Designing a nanobody against mouse group V phospholipase A2

The target was mouse group V phospholipase A2, a secreted enzyme that hydrolyzes phospholipids.

Target sequence: MKGLLTLAWFLACSVPAVPGGLLELKSMIEKVTGKNAFKNYGFYGCYCGWGGRGTPKDGTDWCCQMHDRCYGQLEEKDCAIRTQSYDYRYTNGLVICEHDSFCPMRLCACDRKLVYCLRRNLWTYNPLYQYYPNFLC

The starting binder was a 114-residue nanobody (VHH), numbered here sequentially along the chain rather than by an antibody scheme.

Starting sequence: DVQLQESGGGLVQAGGSLRLSCAASGSILSFPAMGWWRQAPGKEREFVARIFDGEDIFLADSVKGRFTISIDSAENTLALQMNRLKPEDTAVYYCFAANLGQYWGQGTQVTVSS

The site on the target was largely aromatic and hydrophobic. It comprised F10, F38, K39, P127, L128, Q130, F135 and L136 in helices, and F43, W50, Y131, Y132 and P133 in loops. All structures and outcomes below were computed, and none was tested by experiment.

Each variant was made from the best design so far, called the template, and compared with it. The first template was the starting nanobody, which the calculation could not place reliably on the target.

1. N99T, in CDR3, was favored by the calculation. The nanobody now took up a defined position, with its T99 just grazing target F10 and F43. Threonine has a methyl group and is less polar than asparagine, which may suit these aromatic neighbors, although such light contact hardly explained the gain. T99 entered the template.

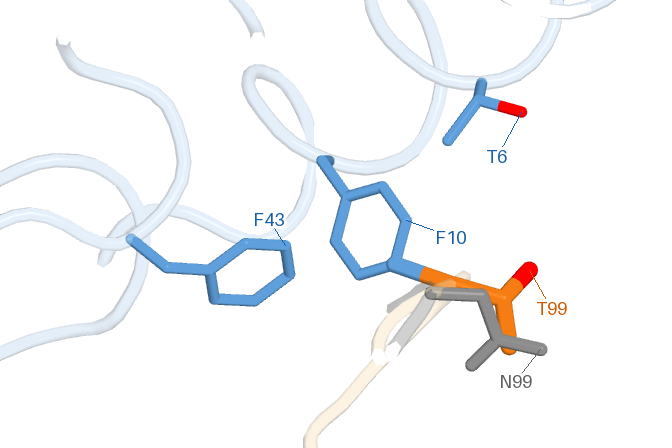
The N99T substitution near target T6, F10 and F43, with the old side chain in gray, the new one in orange and target residues in blue. Dashes in these pictures mark polar contacts in a single prediction; the text counts only contacts that most of the models share.

2. F52V in CDR2 and Q102W in CDR3 were together expected to help. Binder F52 had rested against target F38 and K39, whereas V52 met K39 and Y131. Binder Q102 had hydrogen-bonded to the backbone of target Y132 and N134, while W102 laid its broad ring against F43, Y131, Y132 and P133.

The whole nanobody also shifted. Its W37 reached target L136, its F58 reached L128 and its D53 formed a salt bridge with K39, while its F96 left Y131. Burying a tryptophan among aromatic rings was a plausible source of the gain, but this variant could not separate the substitutions. Both were carried forward.

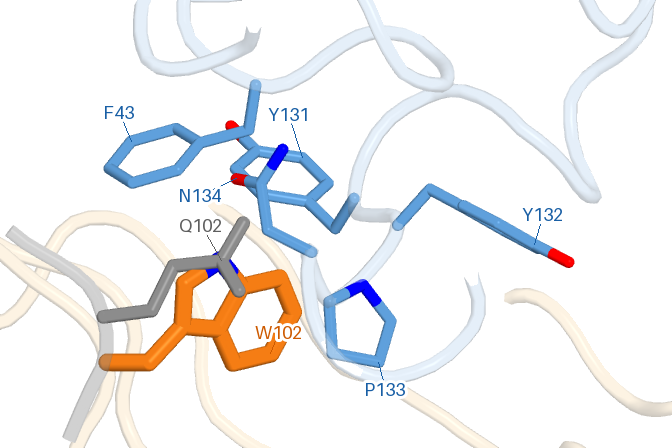
Q102W beside target F43, Y131, Y132, P133 and N134.

3. R50Y with V52Q, both in CDR2, was strongly disfavored by the calculation. Binder R50 had hydrogen-bonded to target Q130 and the backbone of P127, while lying along Q130 and Y131. V52 had supplied nonpolar contact with K39 and Y131. The variant had no dependable binding position. Tyrosine cannot reproduce arginine's spread of hydrogen-bond donors, and glutamine puts a polar amide in place of valine's methyl groups, so either could have been responsible. The template was unchanged.

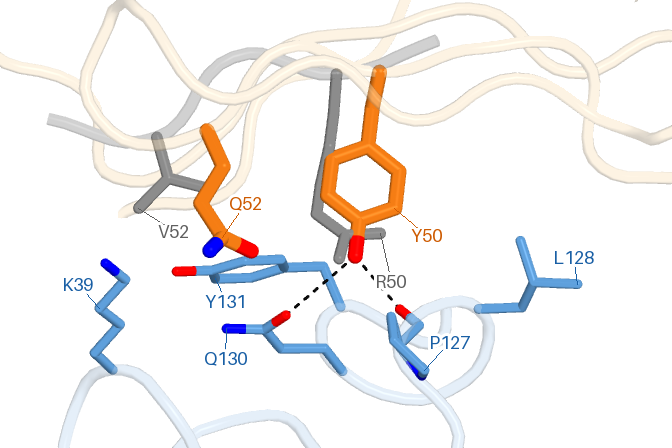
R50Y and V52Q with target K39, P127, L128, Q130 and Y131.

4. With F58V in CDR2 and G101D in CDR3, predicted binding was much weaker. Binder F58 had covered target P127 and L128, and G101 had only brushed F43 and W50. After the change, no reliable complex emerged. Valine may have been too short to cover the hydrophobic patch, or aspartate may have been costly to bury beside aromatic rings. Neither was kept.

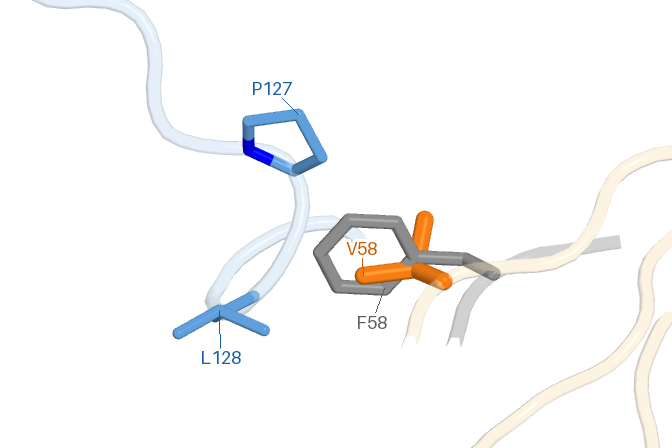
F58V next to target P127 and L128.

5. L100Q, in CDR3, was computed to be about neutral. Binder L100 had leaned on target L11, and Q100 leaned on the adjacent F10 instead. Since a polar side chain of similar size served about as well, this position probably did not depend on hydrophobic burial. The template retained leucine.

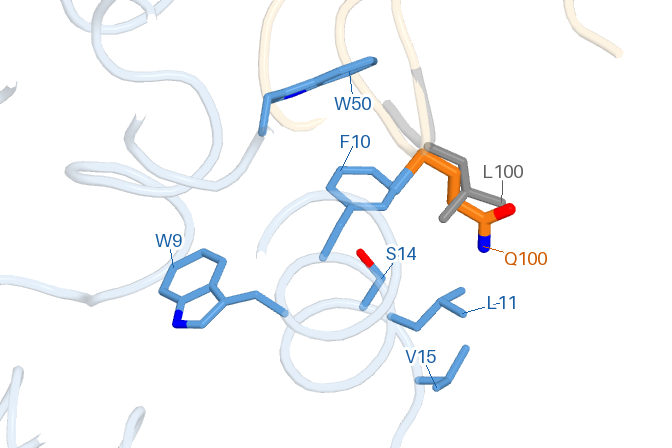
L100Q among target W9, F10, L11, S14, V15 and W50.

6. W102V, in CDR3, was expected to hurt severely. The binder's tryptophan had spanned target F43, Y131, Y132 and P133, and with valine the nanobody could no longer be placed with confidence. Because this substitution came alone, it showed how much the modelled complex relied on W102. Valine is also hydrophobic, so the likely requirement was a large, flat surface able to bridge the target's loops. W102 stayed.

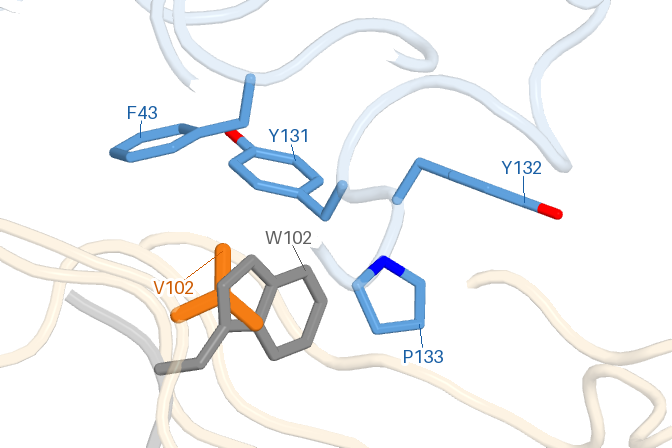
W102V facing target F43, Y131, Y132 and P133.

7. G101S, in CDR3, left predicted binding essentially unchanged. Binder G101 had been in glancing contact with target F43 and W50, and S101 just reached W50. There seemed to be room for a small polar side chain, but little for it to gain. Glycine remained in the template.

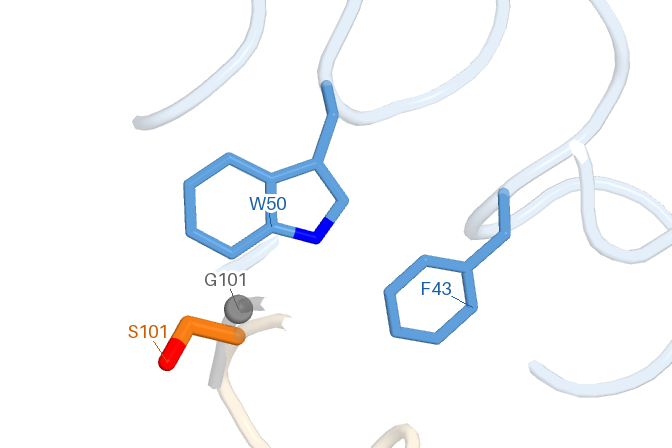
G101S near target F43 and W50.

8. V52P in CDR2 combined with L100V in CDR3 was computed to be unfavorable. Binder P52 kept valine's contact with target Y131 but not with K39, and position 100 moved from target L11 to W50. Elsewhere, binder P32 gained contact with F43. However, R50 no longer lay against Q130, A98 left Y131, and the salt bridge from D53 to K39 disappeared. Proline restricts the backbone and may have disturbed its CDR2 neighbors, though a contribution from L100V could not be excluded. The pair was dropped.

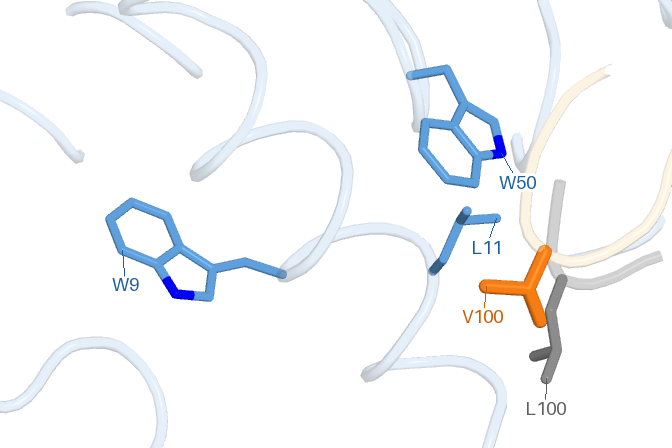
L100V with target W9, L11 and W50.

9. V52M alone, in CDR2, was disfavored by the calculation. Binder M52 touched target Y131 but lacked valine's contact with K39, and binder A98 again lost Y131. A long, flexible methionine may have fitted less neatly than a compact valine, although the contacts did not establish this as the cause. V52 was retained.

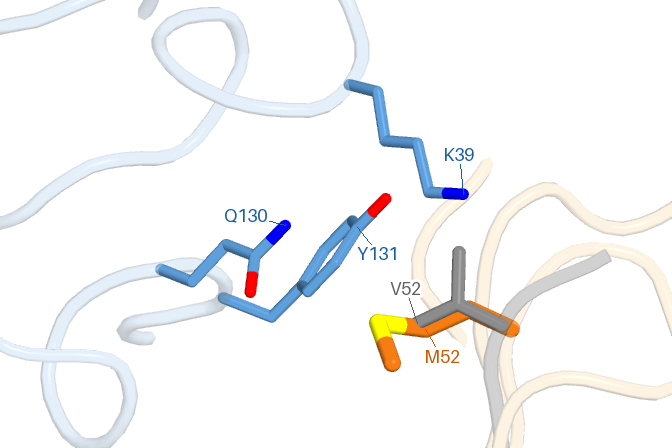
V52M beside target K39, Q130 and Y131.

10. For A98V, in CDR3, predicted binding was stronger. Both the binder's old alanine and its new valine sat against target F43 and Y131. With the partners unchanged, the added methyl groups presumably filled the space by these rings more completely. V98 joined the template.

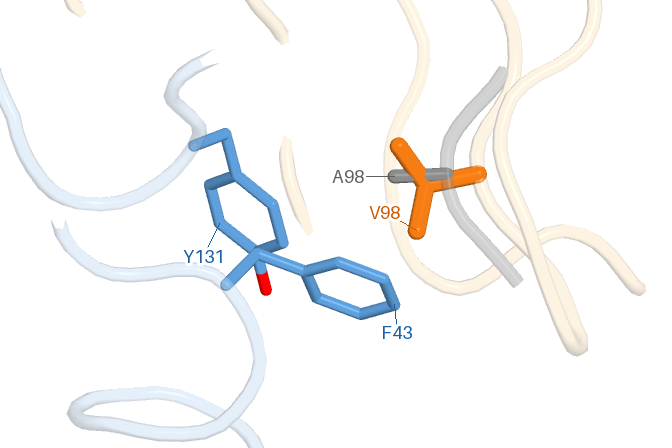
A98V against target F43 and Y131.

11. W102V, now made in the template carrying V98, was again computed to be highly unfavorable. Without the binder's tryptophan across target F43, Y131, Y132 and P133, the calculation found no convincing arrangement. V98 touched some of the same rings but evidently could not compensate, and the template kept W102.

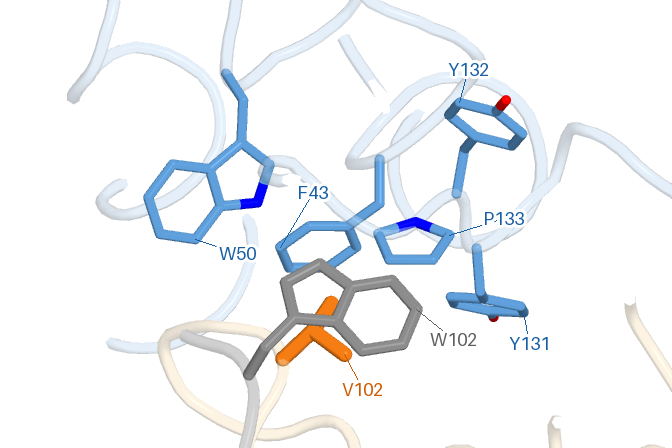
W102V with target F43, W50, Y131, Y132 and P133.

12. F58D, in CDR2, made predicted binding far weaker. The binder's phenylalanine had shielded target P127 and L128, and the aspartate variant had no well-defined position on the target. A short, charged side chain offers little to proline and leucine and is costly to strip of water. This isolated change supported the importance of F58, which variant 4 had only suggested. It was not adopted.

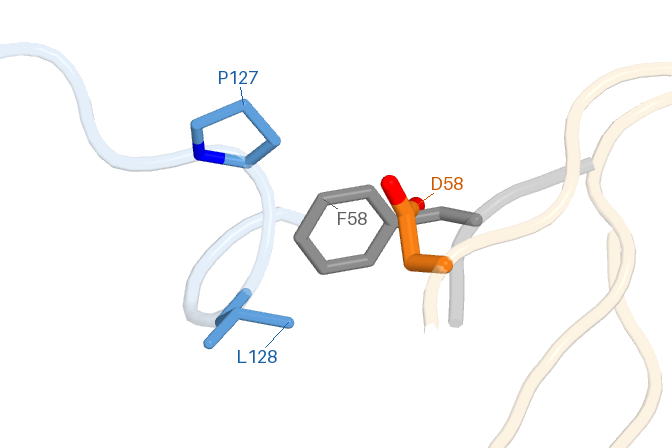
F58D next to target P127 and L128.

13. P32I in CDR1 with R50V in CDR2 was expected to hurt greatly. Binder P32 had rested on target F38, and R50 had engaged P127, Q130 and Y131. The variant could not be reliably positioned. Valine has no side-chain donors to replace arginine's hydrogen bonds, but removing proline might also have reshaped CDR1, so the cause remained uncertain. The template stood.

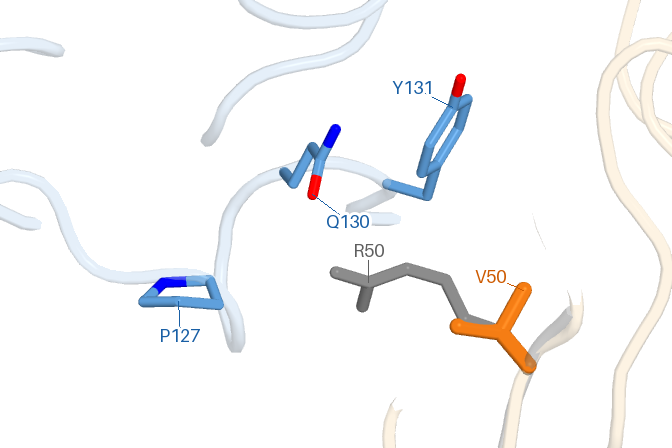
R50V, laid onto the earlier design's pose, with target P127, Q130 and Y131.

14. A33V in CDR1 and G54R in CDR2 were jointly favored by the calculation. Binder V33 contacted target Y131, as alanine had, while neither glycine nor arginine at position 54 made lasting contact with the target. A fuller fit against Y131 was a reasonable explanation, but an indirect effect of R54 was also possible. Binder V52 lost K39 and V98 lost Y131. Similar losses had accompanied variant 9, so those contacts alone evidently did not decide the outcome. Both substitutions entered the template.

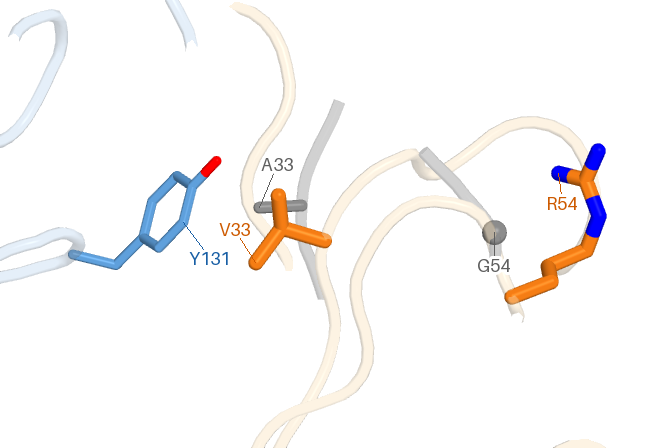
A33V and G54R, shown with target Y131.

15. V33K, in CDR1, was strongly disfavored by the calculation. Binder V33 had fitted against target Y131, and with lysine there was no credible placement. Alanine and valine had both been accommodated, which suggested a confined nonpolar space unsuited to a long, charged side chain. V33 stayed.

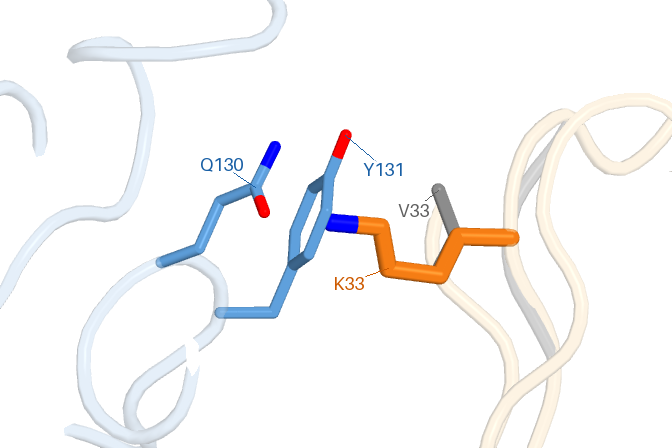
V33K, laid onto the earlier design's pose, with target Q130 and Y131.

16. R50K with F58Y, both in CDR2, gave much weaker predicted binding. The nanobody still had a defined position. Its K50 hydrogen-bonded to the backbone of target P127 and Q130, but lacked arginine's close packing along Q130 and Y131. Its Y58 kept P127 but lost L128, and V98 regained Y131. Both substitutions are usually considered conservative, yet lysine lacks arginine's flat guanidinium group, and tyrosine adds a hydroxyl that may be awkward near a nonpolar patch. Their effects could not be separated, and neither was carried forward.

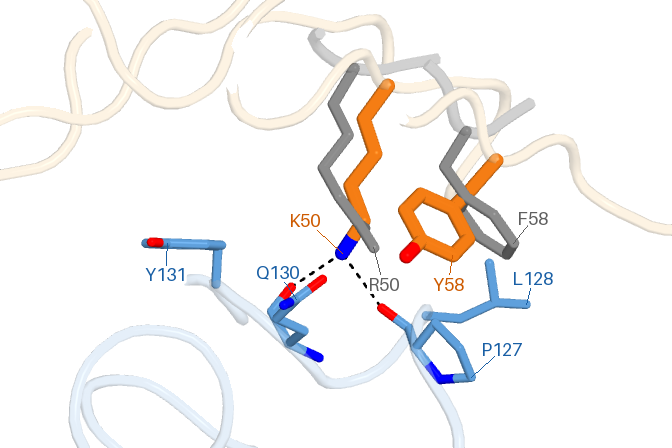
R50K and F58Y with target P127, L128, Q130 and Y131.

17. L100G with W102V, both in CDR3, was computed to be very unfavorable. In this template, binder L100 lay against target F10, and W102 still covered F43, Y131, Y132 and P133. The variant lacked a trustworthy binding position. W102V alone had done the same in earlier templates, so the result said little about glycine at position 100. The template was left as it was.

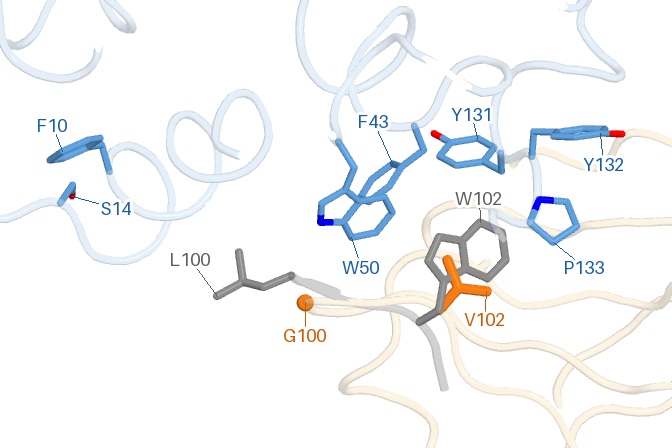
W102V and L100G with target F10, S14, F43, W50, Y131, Y132 and P133.

The best design overall was variant 14, which carried A33V, F52V, G54R, A98V, N99T and Q102W. The calculation favored it far above the starting nanobody, although confidence in its predicted interface was only moderate.

Final sequence: DVQLQESGGGLVQAGGSLRLSCAASGSILSFPVMGWWRQAPGKEREFVARIVDREDIFLADSVKGRFTISIDSAENTLALQMNRLKPEDTAVYYCFAVTLGWYWGQGTQVTVSS

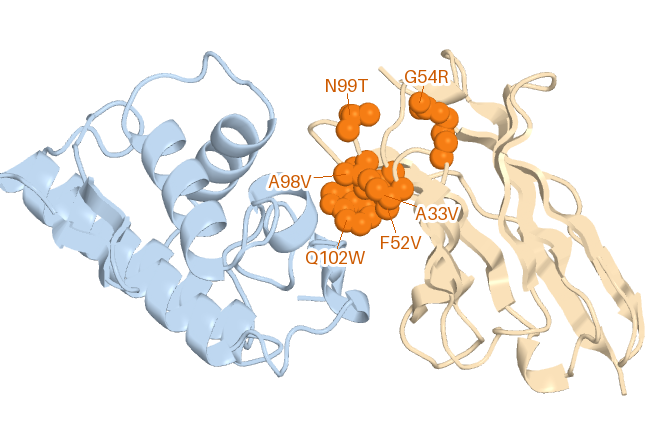
The whole final complex, with the target in pale blue, the binder in pale orange and side chains that differ from the start as orange spheres.

The predictions favored a binder that enclosed target Y131 and covered the hydrophobic surface around it. The clearest needs were a large aromatic side chain at binder position 102, with tryptophan spanning target F43, Y131, Y132 and P133, and phenylalanine at position 58 over P127 and L128. Arginine at position 50 also appeared important, combining hydrogen bonds to P127 and Q130 with packing along Q130 and Y131, though it was never changed alone.

Compact valines suited binder positions 33 and 52, against target Y131, and position 98, against F43. Threonine was preferred to asparagine at 99. Binder D53 paired with target K39, and the framework residues W37, R45, F47 and W104 extended the interface over L128, Y132, P133, F135 and L136, but none of these was varied. Positions 100 and 101 tolerated glutamine and serine, respectively, without benefit.

The calculations argued against shrinking W102, putting a charge at 33 or 58, and lengthening V52 to methionine. They also cautioned against replacing R50 and F58 together, even with their closest chemical relatives.